The starting design is a nanobody modelled against strands and loops of YigI, a bacterial medium/long-chain acyl-CoA thioesterase. All structures and binding effects here are computed, not measured.

Target: MTPRNDNWKARCEAGFYDQTVMKTLGVTIVSLAPGRVTLAMLFRADFTQHHGFLHAGTVTTVLDSACGFAAFTLMAADAEVLTIEFKSNFIAPAKGKLFRFEGEVVKSGRTITVTQGRAFADDVLISTMQATMMAASL

Starting design: EVQLVESGGGLVQPGGSLTLSCAASGSNFELILMAWYRQAPGKKRELVAGILNSDRTAYADSVKGRFTISRDNAKNSVYLQMNSLRAEDTAVYYCAVLFDGRPSGFHWGQGTLVTVSS

Modelled complex:
């Protein structure tokens, strides 16, 4: 996969960390590659649901960003990434201390990019996502 | 290529202490996440502790308050201070890292055995 923007890596790093929600959650980029993003997050008790597991909405928030930024690595210099839709399946409880999120491009068009994502808690698969991203002028 | 070398394992009595070390060597990398996992006989490998490059830490409930993870970025090393050791802490302990510029997944060390026995 070939980025449509020579400055894709710097743009993705800056755009990712400009997200205030990612700062709040303490999410860190592990790796960026054309069409692929890996993120990490440590457990935070203040983002749990009523049984003490990481909230499904928190998992989804981070996984959406992994998919969105995977698509964003390939987008043209004048484009911004928007999520159009996603479907998440929760495979297992978000029980654990160390979370990893992988987003990857399935198909990159000029306007529409299809992505898939996987989330892990202590190396156990907990969620999958398929997401549609759009390259937009904002 | 990055190589991970664990050390510090051994035999210790219940209530004793050990310090595990893991040094990463190789060319140009940044260690984003360093972790210790362990595997006891007949059990699945489990997370013990993790530390991000921001120095934020997380611990398995079974070791919280007894174990401390730390890192020395100048030496590309991660440490696990294990205090108040119990028989159930007997396992092979593995260093695992995620570093920038590499595809997904942990890069694993060979493991070091910790035996807690009278």
């Amino acid at each position: 996969m070939t980025p449509r923007n020579d400055n894709w890596k710097a743009r993705c790093e800056a755009g990712f960390y400009d997200q205030t929600v990612m700062k709040t959650l303490g999410v860190t980029i592990v790796s960026l590659a054309p069409g692929r993003v890996t993120l990490a997050m440590l457990f935070r008790a203040d983002f749990t649901q009523h049984h003490g597991f990481l909230h499904a909405g928190t998992v989804t928030t981070v996984l959406d960003s992994a998919c969105g930024f995977a698509a964003f690595t390939l987008m043209a210099a004048d484009a911004e990434v928007l999520t159009i839709e996603f479907k998440s399946n929760f495979i297992a409880p978000a029980k654990g201390k160390l979370f990893r999120f992988e987003g990857e491009v399935v198909k990159s068009g000029r306007t529409i990019t299809v992505t898939q994502g996987r989330a892990f808690a202590d190396d156990v698969l907990i969620s999958t996502m398929q997401a549609t991203m759009m390259a937009a002028s904002l | 290529e990055v190589q991970l070398v664990e050390s510090g394992g051994g035999l210790v009595q219940p209530g004793g202490s050990l310090t595990l070390s893991c040094a990463a060597s190789g060319s140009n990398f940044e260690l984003i996440l360093m972790a210790w996992y362990r595997q006891a006989p007949g059990k699945k490998r489990e997370l013990v502790a993790g530390i991000l490059n921001s120095d934020r830490t997380a611990y398995a409930d079974s070791v919280k308050g007894r174990f401390t993870i730390s890192r020395d970025n100048a030496k590309n090393s991660v440490y696990l201070q294990m205090n108040s050791l119990r028989a159930e802490d007997t396992a092979v302990y593995y260093c695992a890292v995620l570093f920038d510029g590499r595809p997904s997944g942990f890069h694993w060390g060979q493991g070091t055995l910790v035996t807690v026995s009278s």

Numbering runs sequentially along each chain, without an antibody scheme. The binder's Ile32 (CDR1) and Leu98 (CDR3) rest on target Val30, while its Leu52 and Ala58 (CDR2) meet target Leu42. Its Leu33 (CDR1), Leu47 (framework) and Phe106 (CDR3) gather around the target's own Leu98, and its Asp61 forms a salt bridge with target Lys97. Each trial makes substitutions in the binder, working from the best design so far.

Problem: Up, down or flat: binding with lysine in place of Leu52 and histidine in place of Leu98?

Solution: Far down, by prediction. The leucines touched target Leu42 and Val30, and more polar replacements may suit those greasy side chains poorly. No reliable pose emerges to show which matters.

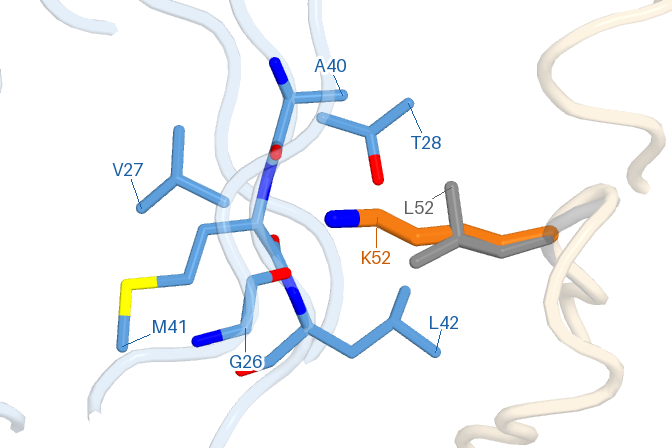
Lysine in place of Leu52, overlaid on the earlier pose near target Thr28 and Leu42, with the old side chain gray, the new orange and target residues blue. The close-ups each come from a single predicted structure, whose polar contacts are dashed; the discussion ignores those that don't recur across predictions.

Problem: How is affinity affected by tyrosine in place of Leu52 and serine in place of Arg102?

Solution: Predicted affinity decreases. Arg102 in CDR3 had a backbone hydrogen bond with target Ser31. A bulky tyrosine may fit less well against target Leu42, but the variant's placement is uncertain.

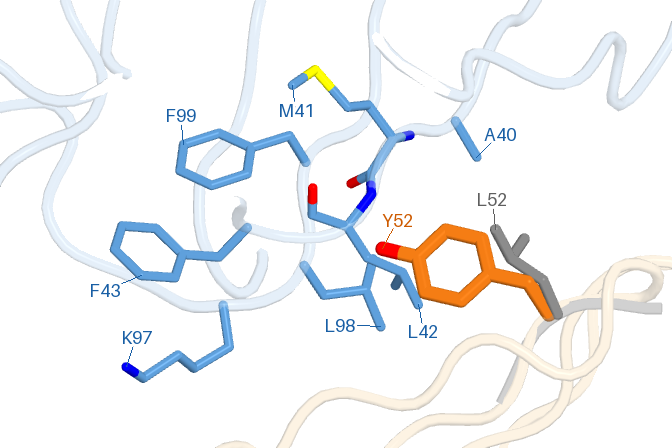
Tyrosine in place of Leu52, overlaid on the earlier pose near target Leu42 and Leu98.

Problem: Are valine in place of Leu52 and isoleucine in place of Leu98 positive, negative or null for affinity?

Solution: Strongly negative, the prediction says, with no dependable pose. Both side chains stay hydrophobic but branch closer to the backbone, suggesting that shape matters beside target Leu42, Val30 or both.

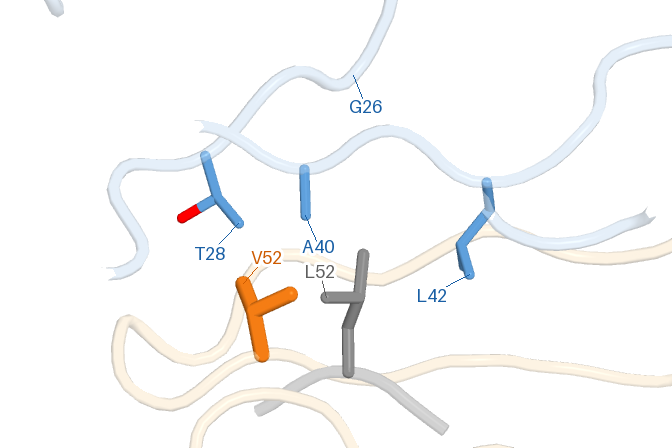
Valine in place of Leu52, near target Thr28 and Leu42.

Problem: What word describes the binding consequence of tyrosine in place of Leu33 and proline in place of Leu98?

Solution: Decline, predicted to be steep. The leucines lay against target Leu98 and Val30, respectively. Proline may distort the base of CDR3, though the new contacts cannot be established.

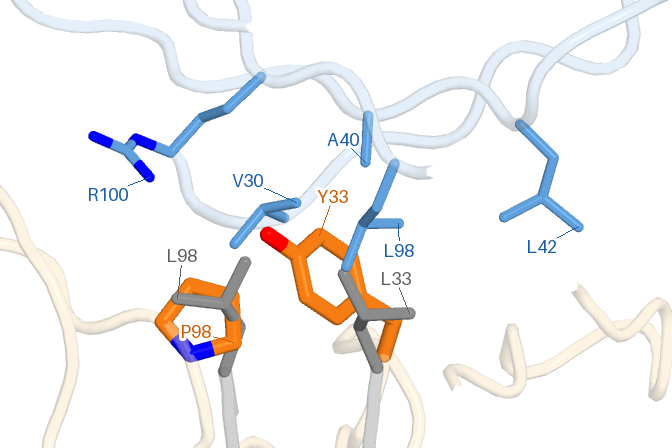
Tyrosine in place of Leu33 and proline in place of Leu98, near target Val30 and Leu98.

Problem: Does the binder hold on as well with serine in place of Arg56 and isoleucine in place of Asp100?

Solution: No, its expected hold is far weaker. Arg56 in CDR2 sat near the similarly charged target Arg44, while Asp100 in CDR3 only grazed target Val30. These contacts do not explain the loss, and no clear pose results.

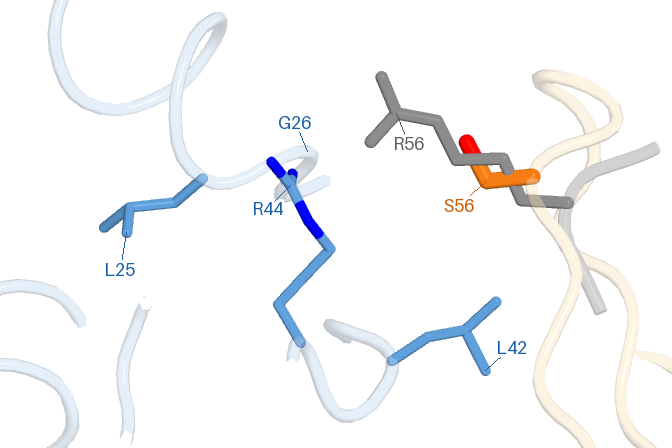
Serine in place of Arg56, near target Leu42 and Arg44.

Problem: Does binding go up, go down or stay flat with glutamine in place of Leu52 and phenylalanine in place of Thr57?

Solution: Computed binding goes sharply down. Leu52 leaned on target Leu42, which Thr57 merely brushed. A polar amide may be a poor partner there, but the pose is unresolved and phenylalanine could contribute.

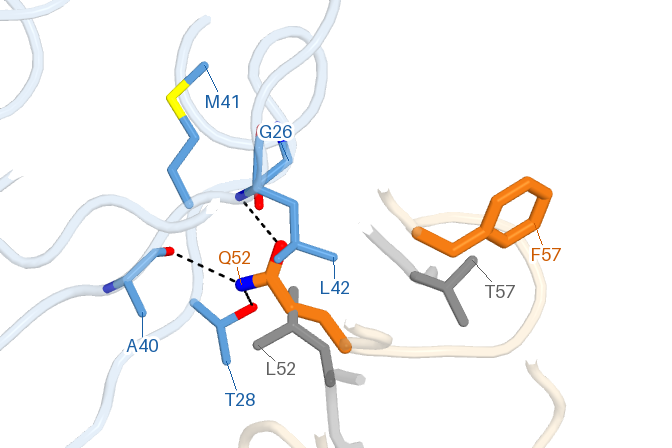
Glutamine in place of Leu52 and phenylalanine in place of Thr57, near target Met41 and Leu42.

Problem: What happens to affinity with aspartate in place of Arg56 and histidine in place of Leu98?

Solution: Predicted affinity increases greatly, and both substitutions are carried forward. Asp56 skims target Leu42 and removes the positive charge near target Arg44. His98 keeps target Val30 and adds Thr38. Elsewhere, binder Leu33 reaches target Val30, framework Tyr37 meets target Asp123, and binder Asp100 forms a salt bridge with target Lys9. The gain may reflect this wider contact, and neither substitution can claim it alone. Histidine's acceptance here does point to lysine as the likelier trouble in the first trial.

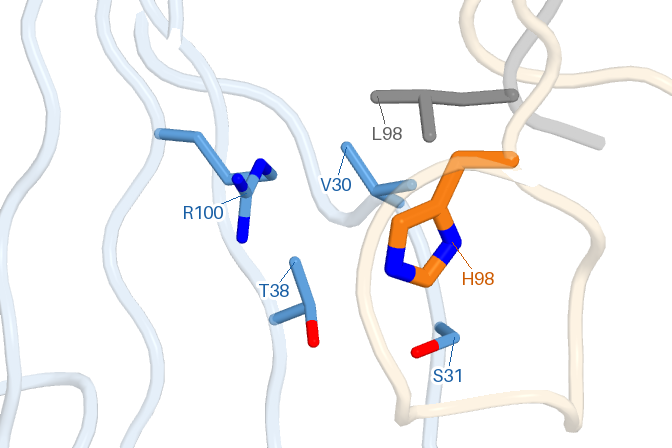
Histidine in place of Leu98, near target Val30 and Thr38.

Problem: Would you rate methionine in place of Gly50 and aspartate in place of His98 as positive, negative or null?

Solution: Very negative for modelled affinity. Gly50 in CDR2 hardly touched target Leu98 but may leave little room for methionine, and aspartate brings a charge where histidine met target Val30 and Thr38. Without a trustworthy pose, both explanations are tentative.

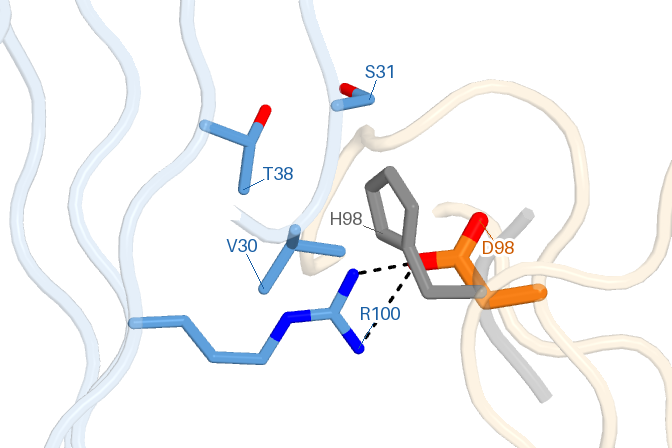
Aspartate in place of His98, near target Val30, Thr38 and Arg100.

Problem: What follows from threonine in place of Phe99 and proline in place of Gly101?

Solution: Decline, a large one in predicted binding. These CDR3 residues lightly touched the target around Ser31, and neither replacement keeps a stable contact. Binder His98 also loses target Thr38, and binder Asp100 loses its hydrogen bond to the backbone of target Leu32. The original pair may help position its neighbours.

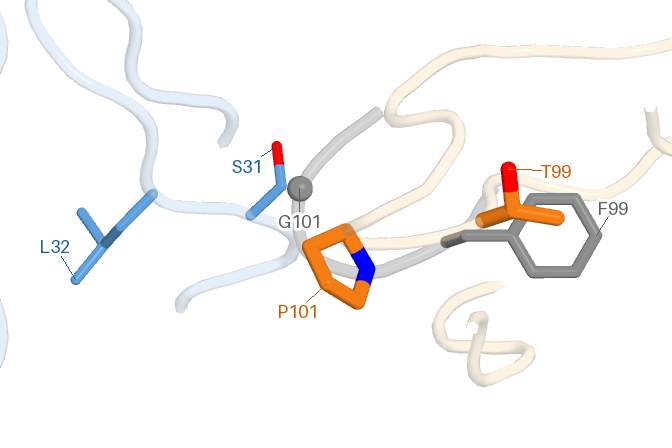
Threonine in place of Phe99 and proline in place of Gly101, near target Ser31 and Leu32.

Problem: Is the hold as good with leucine in place of Ile32 and glutamate in place of Asp100?

Solution: Yes, it is predicted to be about the same, and the substitutions are not kept. Leucine still covers target Val30, and glutamate preserves the salt bridge to target Lys9. The hydrogen bond to target Leu32 disappears, perhaps offset as binder Asn53 hydrogen-bonds to target Thr28 and the Ile29 backbone, and binder Leu52 reaches target Met41.

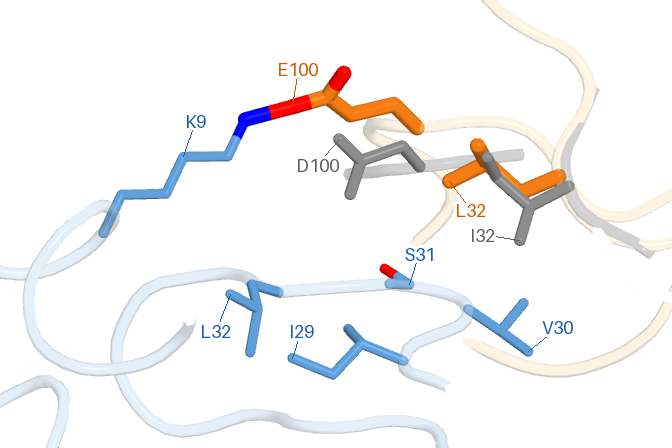
Leucine in place of Ile32 and glutamate in place of Asp100, near target Lys9 and Val30.

Problem: Up, down or flat: binding with arginine in place of Gly50 and isoleucine in place of Leu52?

Solution: Far down, as modelled. Arg50 presses against target Leu98, Ile52 trades target Leu42 for Thr28, and the binder shifts. Despite a new hydrogen bond from its Tyr37 to target Asp122, its Leu47 leaves that aspartate and its Ala58 leaves target Lys97. Making room for arginine may cost more than the new contacts return.

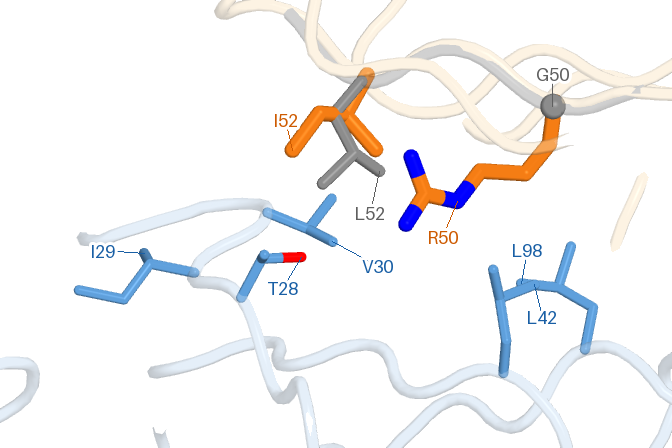
Arginine in place of Gly50 and isoleucine in place of Leu52, near target Thr28, Leu42 and Leu98, with the old binder overlaid on the new pose.

Problem: How does affinity respond to phenylalanine in place of His98 and lysine in place of Gly105?

Solution: Expected affinity decreases greatly. Phe98 retains target Val30 and Thr38 and adds Arg100. Gly105 skimmed target Arg100 and Glu102, whereas lysine finds no lasting partner, and binder Asp100 loses its hydrogen bond to target Leu32. An altered CDR3 shape is one possible cause.

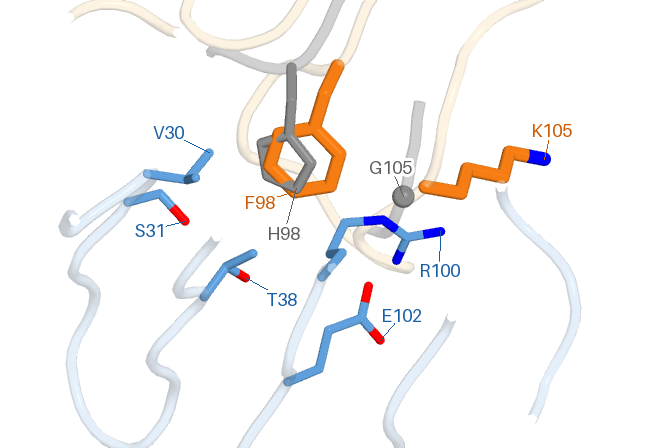
Phenylalanine in place of His98 and lysine in place of Gly105, near target Val30, Arg100 and Glu102.

Problem: Positive, negative or null: tyrosine in place of Leu52 with glutamate in place of Tyr59?

Solution: Strongly negative for computed affinity. Tyr59 in CDR2 brushed target Lys97, so glutamate might seem attractive, yet no convincing pose forms. Tyrosine may again fit poorly at target Leu42.

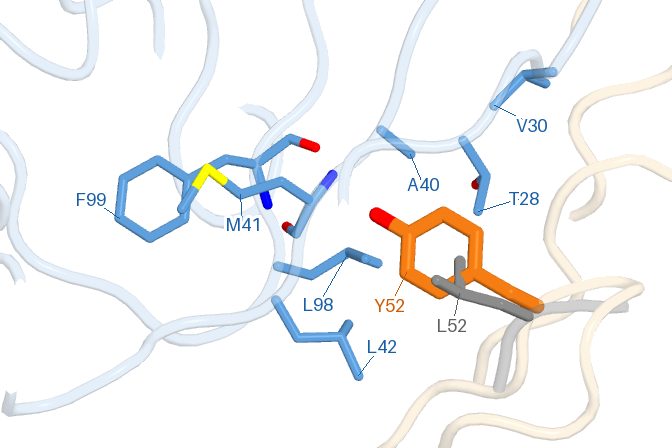
Tyrosine in place of Leu52, overlaid on the earlier pose near target Ala40 and Leu42.

Problem: Which word sums up tryptophan in place of Leu33 and leucine in place of His98?

Solution: Improvement in predicted binding, so both are kept. The binder shifts, with Trp33 spanning target Leu42 and Leu98 where leucine touched Val30 and Leu98. Its broad ring plausibly suits this hydrophobic patch, although the substitutions are not tested separately. Binder position 98 moves from target Val30 and Thr38 to Arg100. Binder Tyr37 hydrogen-bonds to target Asp122 and binder Phe106 regains target Leu98, while binder Leu47 loses both those partners.

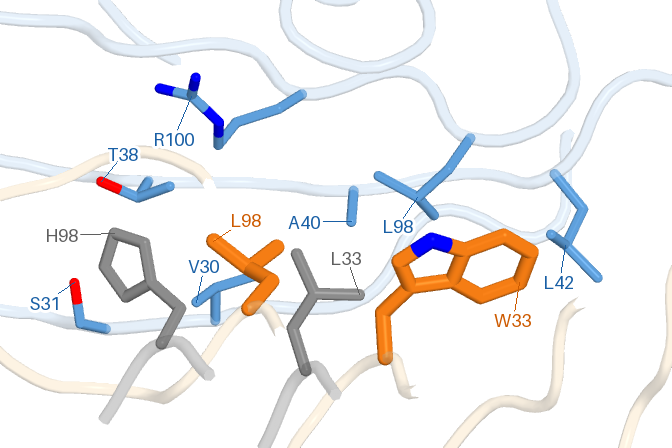
Tryptophan in place of Leu33 and leucine in place of His98, near target Leu42, Leu98 and Arg100.

Problem: Does the binder hold on as well with aspartate in place of Asn53 and arginine in place of Asp56?

Solution: Yes, even better by prediction, and both are kept. Position 53 in CDR2 has no stable target contact before or after. Where Asp56 only grazed target Leu42, arginine lies against it and hydrogen-bonds to the backbone of target Gly26. Its reach may be useful in the shifted pose, though an indirect contribution from Asp53 remains possible.

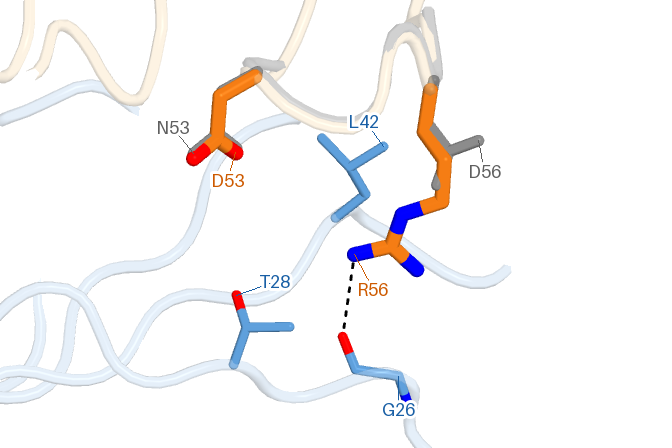
Aspartate in place of Asn53 and arginine in place of Asp56, near target Gly26 and Leu42.

This is the best design overall, predicted to bind far better than the start: EVQLVESGGGLVQPGGSLTLSCAASGSNFELIWMAWYRQAPGKKRELVAGILDSDRTAYADSVKGRFTISRDNAKNSVYLQMNSLRAEDTAVYYCAVLFDGRPSGFHWGQGTLVTVSS

With positions 56 and 98 restored, only Trp33 and Asp53 differ from the starting binder, suggesting that a residue's value depends on its neighbours and the pose.

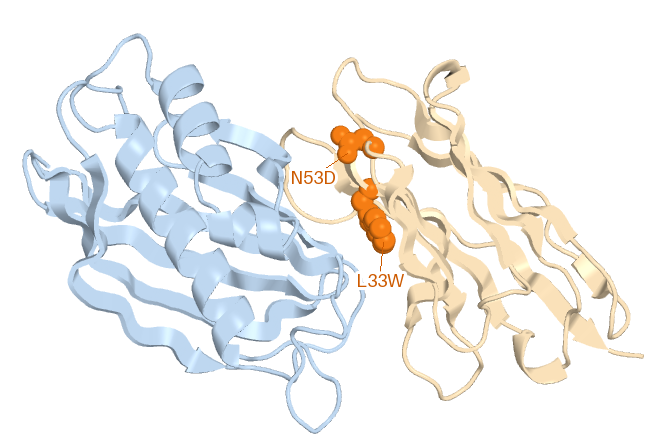
The whole final complex, with the target pale blue, the binder pale orange and the changed side chains, Trp33 and Asp53, as orange spheres.

The predictions favor a binder that covers the target's exposed hydrophobic residues: Ile32 or a similar side chain on target Val30, a broad aromatic at 33 across target Leu42 and Leu98, leucine at 52 on target Leu42, and Phe106 on target Leu98. Nonpolar binder residues also lie along long target side chains, Leu47 and Ala58 on Lys97, and Leu98 on Arg100. Around these, the favored design has hydrogen bonds from its Tyr37, Arg56 and Ser104 to target Asp122, Gly26 and Glu102, respectively. Although substitutions always came in pairs, the predictions argue against replacing binder Leu52, putting aspartate or proline at its position 98, or swapping its glycines at 50, 101 and 105 for bulky or rigid residues.